Substitutions in an antibody Fv directed at a DUF3908 protein

The target is a DUF3908 domain-containing protein from the Bacillus cereus group, possibly one domain of it: MFMTYAQFVESTKKREFEEYHQFLRLQKELEELYDVEKDFVFFYPKNLFNNKELEFIIFLEDGFLIIENAKNGYRYEQFYCELVSKSLVRDDFNNSNQQLKLVFDNGKELMLNSLADSNQNWINEYASAIKELYKIILR

The starting heavy and light chains, each numbered sequentially, are: VH: EVKLHQSGAELVNPGASVKISCKAPGYSKRPSVMEWVKQRPGHGLEWIGEIGLLLGRTNYNEKFKDKATFTADTSSNTAYMQLSSLTSDDSAVYYCAKFGLDYWGQGTTVTVSS VL: DIELTQSPSSMYASLGERVTITCKASQDIDDELNWFQQKPGKSPKTLIYHADNLADGVPSRFSGSGSGQDYSLIISSLEFEDMGIYYCLQSEEYPLTFGGGTKLELK

Modelled complex:
Amino acid sequence: MFMTYAQFVESTKKREFEEYHQFLRLQKELEELYDVEKDFVFFYPKNLFNNKELEFIIFLEDGFLIIENAKNGYRYEQFYCELVSKSLVRDDFNNSNQQLKLVFDNGKELMLNSLADSNQNWINEYASAIKELYKIILR
Amino acid sequence: EVKLHQSGAELVNPGASVKISCKAPGYSKRPSVMEWVKQRPGHGLEWIGEIGLLLGRTNYNEKFKDKATFTADTSSNTAYMQLSSLTSDDSAVYYCAKFGLDYWGQGTTVTVSS
Amino acid sequence: DIELTQSPSSMYASLGERVTITCKASQDIDDELNWFQQKPGKSPKTLIYHADNLADGVPSRFSGSGSGQDYSLIISSLEFEDMGIYYCLQSEEYPLTFGGGTKLELK
């Protein structure tokens, strides 16, 4: 099962991440800034399970929120925008290789890639999450 | 039942080094932090430090910084702790653990001879 | 370093009794408090993580509570197999530190 925001919180409490202290602080801060149960439509933790730069993408009703590492914490950047197009590409020889491109009216593009954004242990869950996002994301 | 498997007991001379291994069985979907703990008779539990099994980050208790060195082999889910310059104060049972997952090794007894 | 003070250091209790063990931190540890049980000759076993979350496979008679500096482990109805030593651990600040332990013996 793909890691939802609620499961991300529970896994952090179990100390299932090397960054558990940083993630505890992040989660408290997010819950202060947002009504998570109402505001968070979809949680996509890019690079949570590999050694690339961490990037949390949180889809909201009126756009999306990007969270990245910063010098002494996290940078939060919320974009107010509407979806212009969505494009899903599948690999005929590898069902786990899913690519989703989202284009928004502010000129922003998001590229989600189950292979690049995860690792061998999580690629199937990321592929399923990308398909789910394709289904639910609307203009 | 033991979820982490540690290497066997060590009987060593003062001044020597030992390397204790700690292996998680099978495939791990959610790598975590491997904790190292010392227990001397009558002294309770003492945290030595930890090593991350994905990124390799280490955190040492300053008390043990010149005593213990952590490494990990992420492909085999195995963590290692080397104890150097051993003295009688280092005679203890050493545990590896993943605190939140209810995983503790069976312990490795290190005995430093006189 | 954060000091954890466990109380009592030892106690006797009867089967079926409600047992409470406390752990007081020298500063606020923001629910980063964990509880372990160690039976004679055995490795420690995790009971509670993040103040009040029951670890997998732990009987429901165990619970944790508290916040800030003051935390408790509760056994709602003591069973024979619950004899041993109980330790708290704070995981808020490095170095992680254990309490001194509480030895629980059958009366």

All structures and binding effects described here are computed rather than measured.

1. The first variant combines heavy R57K/G100V with light S91T. In the starting design, heavy R57 hydrogen-bonds through its backbone to target E18, heavy G100 grazes target K14, and light S91 hydrogen-bonds to target R15 and, through its backbone, H21. The variant's predicted affinity decreases, and the starting design remains the incumbent, the best design so far. Heavy K57 loses the bond to E18, while heavy V100 rests against K14. Light T91 keeps the H21 bond and adds one to target Y20, but only packs against R15. Heavy R30 also loses its bond to target S11. The lost hydrogen bonds may outweigh the new contacts, though no single substitution can be blamed.

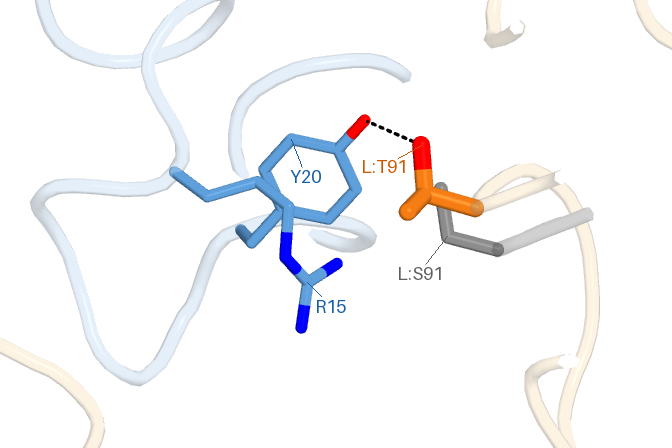
Light S91T is shown with target R15 and Y20, with the old side chain in gray, the new one in orange and target residues in blue. Here and below, any dashes link polar atoms that lie close in one sampled model; some don't hold up in repeat predictions, and the text doesn't count them.

2. Heavy R30I replaces a CDR-H1 arginine that hydrogen-bonds to target S11, forms a salt bridge with E16 and lies against E16 and W122. The substitution likely favors complex formation, and the variant becomes the incumbent. Isoleucine gives up both polar interactions and packs against target E16 and F17. With aromatic residues nearby, this patch probably suits a compact hydrophobic group better than a flexible, charged one that is costly to strip of water.

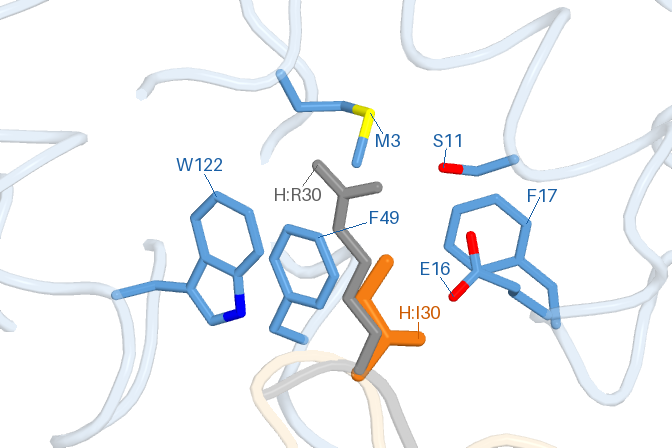
Heavy R30I is shown with target M3, S11, E16, F17, F49 and W122.

3. Heavy L54N alters a CDR-H2 leucine whose backbone bonds to target E18 and whose side chain meets target F49. In the prediction, this variant binds about as well as the incumbent, which is retained. Asparagine preserves the backbone bond but leaves F49, and heavy L55 loses contact with target N51. The leucine's packing therefore seems to contribute little.

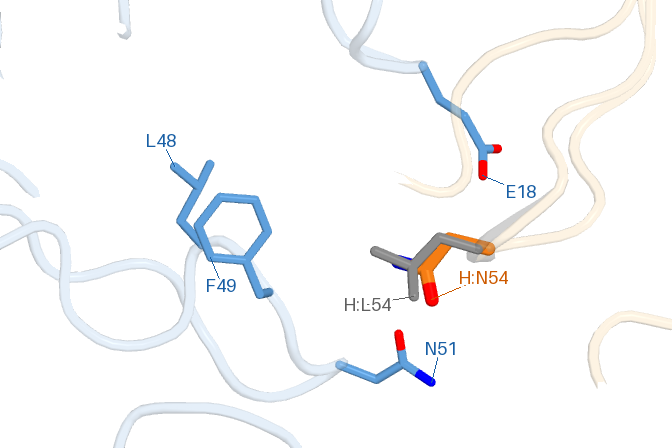
Heavy L54N is shown with target E18, L48, F49 and N51.

4. Heavy K29H/E50P/L55W changes two loops. Heavy K29 forms a salt bridge with target E125, hydrogen-bonds to N121 and W122, and packs against the latter. Heavy E50 pairs with target R15, while heavy L55 makes a backbone bond to target E18 and touches E18 and N51. The variant should bind less tightly than the incumbent and is set aside. Histidine keeps the W122 contacts but loses N121 and reduces the salt bridge to a hydrogen bond. Proline has no stable partner. Tryptophan spreads across target E18, F49, N50 and N51, yet heavy positions 54, 55 and 57 all lose their backbone bonds to E18. The added surface apparently cannot repay the combined polar losses.

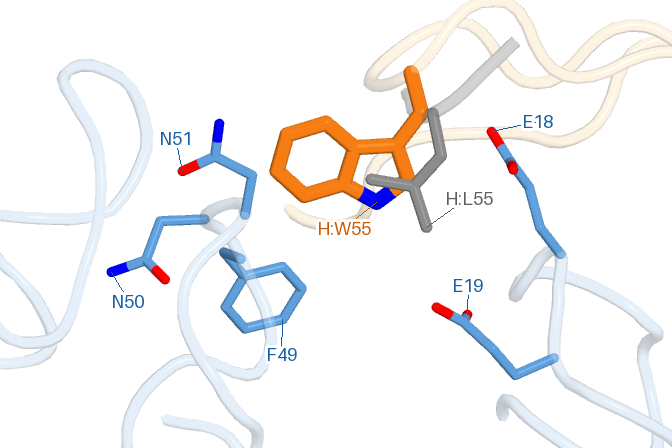
Heavy L55W is shown with target E18, E19, F49, N50 and N51.

5. Heavy G52S adds a small side chain to a CDR-H2 glycine that only brushes target E18. Predicted affinity falls sharply, and the incumbent stands. The serine hydrogen-bonds to E18, and heavy R57 gains a salt bridge to it, but the backbone bonds from heavy L54 and L55 disappear. Glycine probably provides the room or the backbone geometry that lets this loop cradle the carboxylate, an arrangement for which side-chain bonds seem a poor replacement.

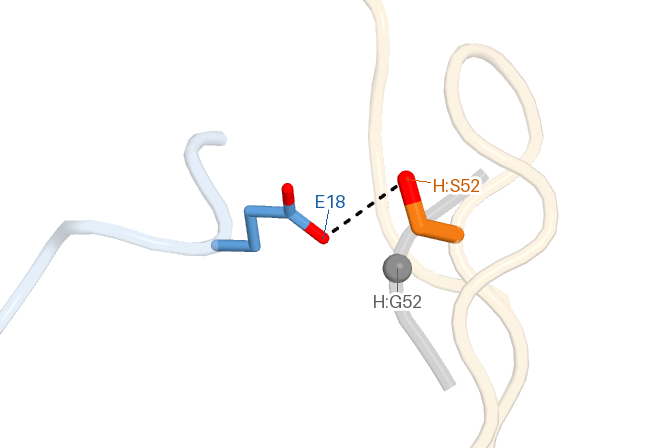
Heavy G52S is shown with target E18.

6. Heavy L53K/G100P replaces two residues with marginal contacts, the leucine to target E18 and the CDR-H3 glycine to target K14. The pair is predicted to disfavor complex formation strongly and is not kept. Heavy K53 gains a backbone bond to E18, and heavy P100 packs against target K14 and R15. However, heavy R57 loses its bond to E18, and heavy L54 and L55 part from target F49 and N51. Proline may distort CDR-H3, but these contacts do not clearly explain so large a decline.

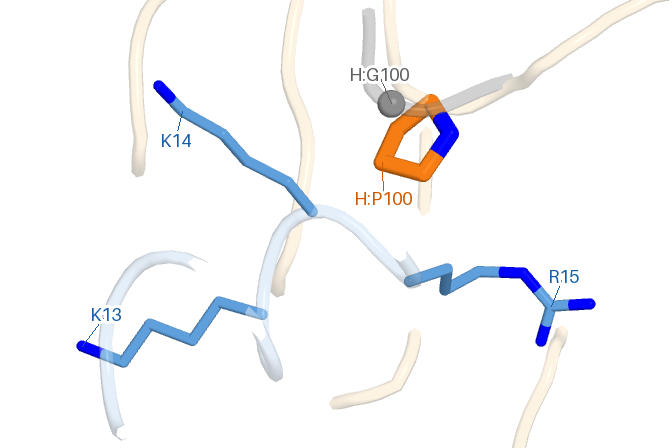
Heavy G100P is shown with target K13, K14 and R15.

7. Heavy L101I is paired with light E92R, both in the third CDR loops. The leucine lies against target E16, and the glutamate bonds to target H21 through its backbone. This variant is predicted to bind better and becomes the incumbent. Heavy I101 reaches target K14 as well as E16, light R92 keeps the backbone bond, and heavy L54 picks up target N50. The branched isoleucine may fit more closely, or the charge reversal may complement the target's many glutamates, although the arginine forms no salt bridge. The two effects cannot be separated.

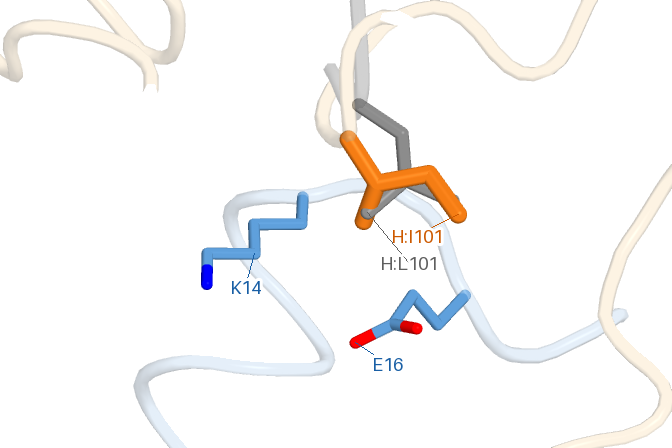
Heavy L101I is shown with target K14 and E16.

8. Heavy G52W/L55Q is combined with light Y49D. Heavy G52 sits at the edge of target E18, and heavy L55 bonds to E18 through its backbone while touching E18 and N51. Light Y49, a framework residue, hydrogen-bonds to target E10 and lies across E10, K13 and K14. The variant should bind more weakly than the incumbent and is discarded. Heavy W52 contacts target R15, F17, E18 and Y20, and heavy Q55 and R57 engage E18 with their side chains, but the backbone bonds from positions 54 and 55 vanish, as they do with G52S. Light D49 gains a salt bridge to K14 while placing a negative charge beside E10. Both the disturbed loop and this repulsion plausibly contribute.

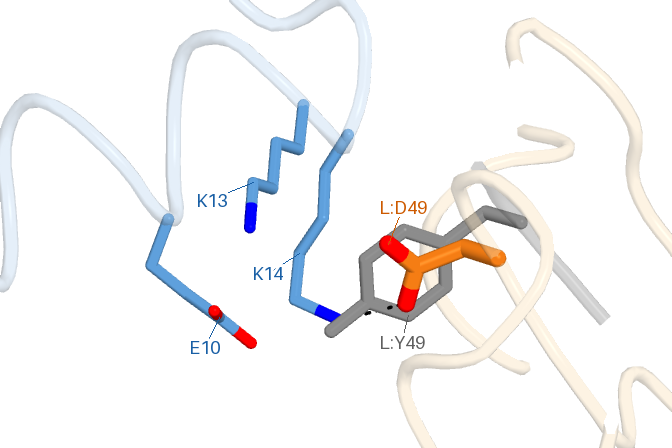
Light Y49D is shown with target E10, K13 and K14.

9. Heavy L55K is the sole change in this variant, replacing the leucine that holds target E18 by its backbone and rests against E18 and N51. Predicted affinity is essentially maintained, so the incumbent is unchanged. Lysine preserves both E18 contacts and forms a salt bridge with target E19. The contact with N51 is lost, along with that of heavy L54 to target N50 and the bond from heavy G56 to E18. The gain and the losses appear to cancel.

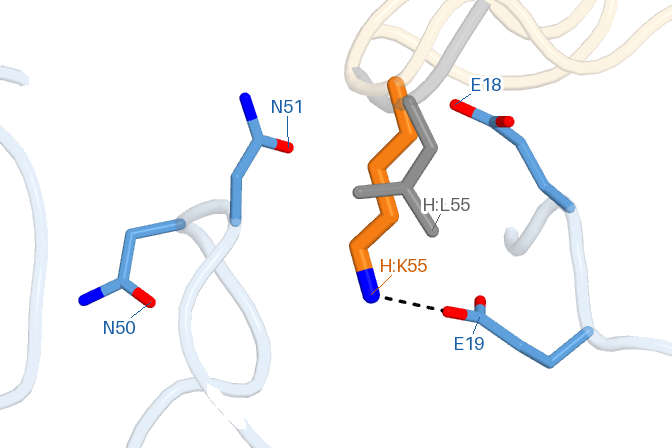
Heavy L55K is shown with target E18, E19, N50 and N51.

10. Heavy S28Y/G100S is joined by light Y49F. Heavy S28 scarcely meets target N121, heavy G100 now shares a backbone-to-backbone hydrogen bond with target K14, and light Y49 bonds to target E10 while covering E10, K13 and K14. The combination likely disfavors complex formation and is dropped. Heavy Y28 finds no lasting contact. Heavy S100 packs against target K14 and E16 without the backbone bond, and heavy I101 loses both of those partners. Light F49, lacking the hydroxyl, keeps only K13 and K14. A side chain at heavy position 100 may crowd its neighbor, and the missing E10 bond may add to the cost.

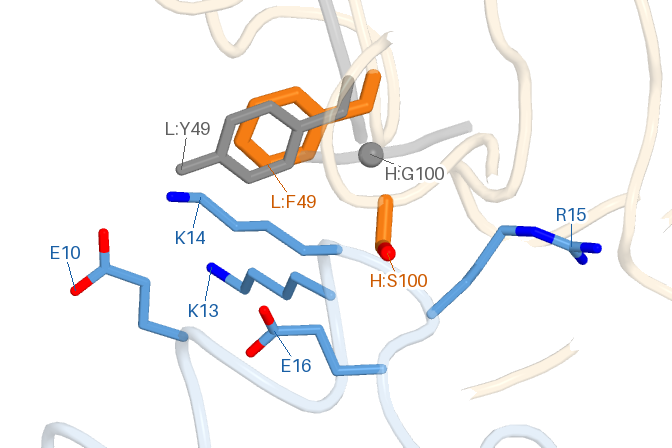
Light Y49F and heavy G100S are shown with target E10, K13, K14, R15 and E16.

11. Heavy G56E accompanies light Y49V/S91G. Heavy G56 makes a backbone bond to target E18, light Y49 engages target E10, K13 and K14, and light S91 touches target R15 while its backbone bonds to H21. The prediction is for much weaker binding, and the incumbent stays. Heavy E56 loses the E18 bond and brings a like charge to that loop. Light V49 makes no persistent contact, and light G91 retains only the H21 bond. Heavy I30 also separates from target F17 and F49. The decline probably reflects several sites weakening together.

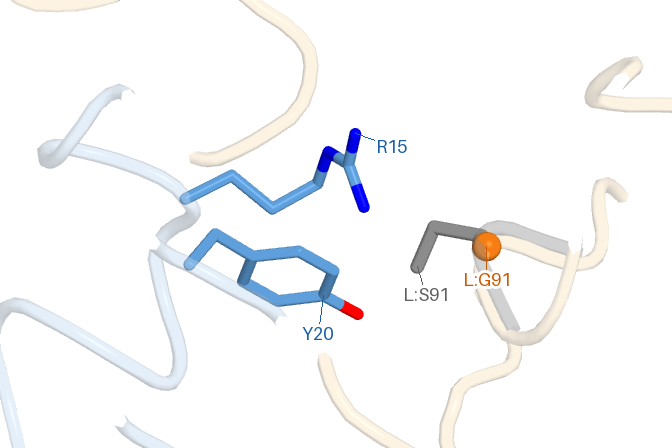
Light S91G is shown with target R15 and Y20.

12. Heavy I101W enlarges the CDR-H3 residue that lies against target K14 and E16. This variant should bind far less tightly than the incumbent and is rejected. Tryptophan loses both contacts and merely skims target R15. The damage extends to other loops, as heavy I30 leaves target F17, heavy S32 leaves E16, and heavy G56 loses its bond to E18. The indole is probably too large for a site that accepts leucine or isoleucine, and so shifts the binder.

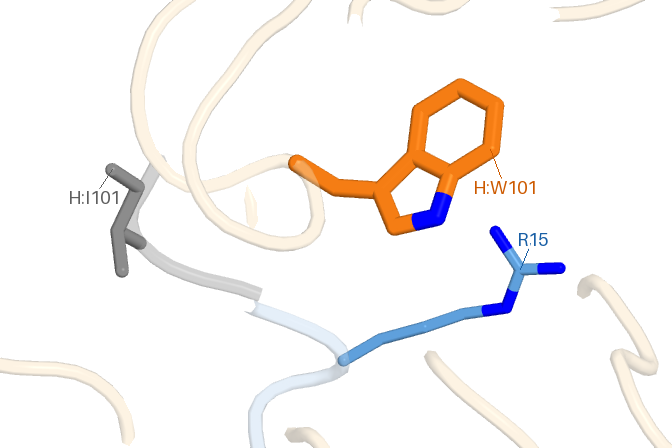
Heavy I101W is shown with target R15, with the previous binder superimposed on the new pose.

13. Heavy S28D/L55K/D102N alters all three heavy-chain loops. Heavy S28 only grazes target N121, heavy L55 contacts target E18 and N51, and heavy D102 has no stable partner. Predicted affinity increases, and the variant becomes the incumbent. Heavy K55 again keeps the E18 contacts and pairs with target E19, while D28 and N102 remain as detached as their predecessors. Heavy I30 gains target W122, although heavy S32 and L54 lose target E16 and N50. Because L55K alone is neutral, the benefit presumably involves one or both of its companions, perhaps through loop shape or overall charge. Their direct contacts offer no explanation.

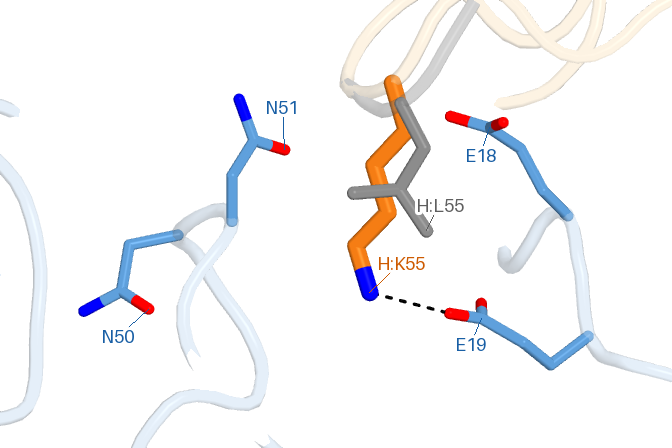
Heavy L55K is shown with target E18, E19, N50 and N51.

14. Heavy I30Q/L54A replaces an isoleucine now nestled among target E16, F17, F49 and W122, and a leucine that touches F49 and bonds to target E18 through its backbone. The pair likely disfavors complex formation and is not carried forward. Glutamine retains only E16, and alanine only the backbone bond. Since L54N gives up F49 at no evident cost, the loss of aromatic contacts at heavy position 30 is the likelier cause, though it is not isolated here.

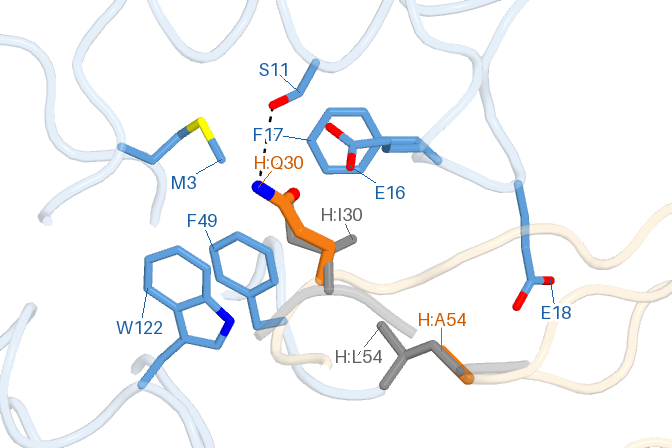
Heavy I30Q/L54A is shown with target M3, S11, E16, F17, E18, F49 and W122.

15. Heavy L53F places an aromatic ring where leucine makes only glancing contact with target E18. The variant is predicted to bind about the same, and the incumbent is retained. Phenylalanine is equally peripheral, while heavy S32 regains target E16 and heavy I30 loses target W122. This side chain seems to have little access to the target.

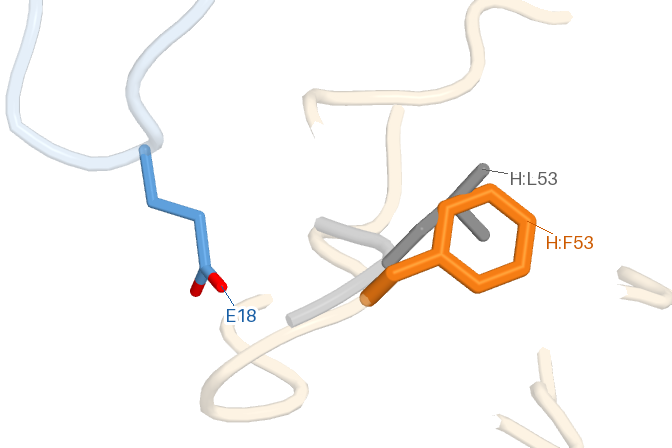
Heavy L53F is shown with target E18.

The best design overall is variant 13, which carries heavy S28D/R30I/L55K/L101I/D102N and light E92R. Its interface is modelled with confidence, and it is predicted to bind far better than the starting design.

Its sequences are: VH: EVKLHQSGAELVNPGASVKISCKAPGYDKIPSVMEWVKQRPGHGLEWIGEIGLLKGRTNYNEKFKDKATFTADTSSNTAYMQLSSLTSDDSAVYYCAKFGINYWGQGTTVTVSS VL: DIELTQSPSSMYASLGERVTITCKASQDIDDELNWFQQKPGKSPKTLIYHADNLADGVPSRFSGSGSGQDYSLIISSLEFEDMGIYYCLQSREYPLTFGGGTKLELK

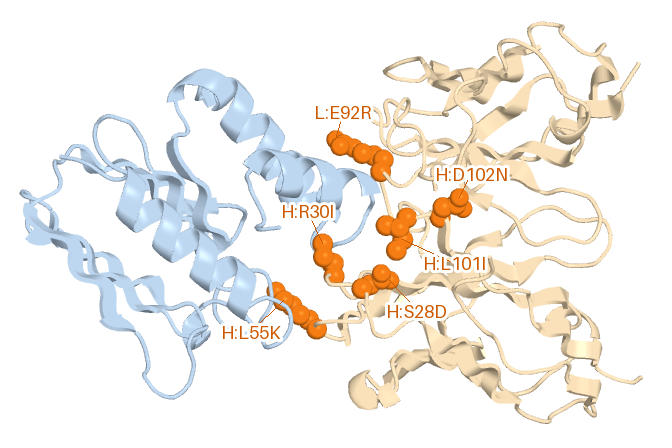
The final complex is shown with the target in pale blue, the binder in pale orange and the side chains that differ from the start as orange spheres.

For this target, the predictions favor a CDR-H2 loop that holds target E18 through the backbone of heavy positions 54 to 57, with glycine at 52 and probably at 56. The side chains at heavy 53 and 54 tolerate some change, and either leucine or lysine suits 55. Heavy 30 is best served by a hydrophobic residue such as isoleucine, set against target F17, F49 and W122. Heavy 101 calls for a medium-sized aliphatic group beside target K14 and E16. Glycine at heavy 100 and tyrosine at light 49, bonded to target E10, appear worth keeping, although they are only ever replaced in combination.

The favored design also retains salt bridges from heavy E35 and E50 to target R15, heavy K29 to target E125, and light D30 to target K28, together with backbone bonds from light 91 and 92 to target H21. None of these is tested in isolation. The predictions argue most directly against a side chain at heavy 52 or a bulky ring at heavy 101, and more tentatively against acidic residues next to target E10 or E18. They give little support to trading the backbone hold on E18 for extra side-chain contacts.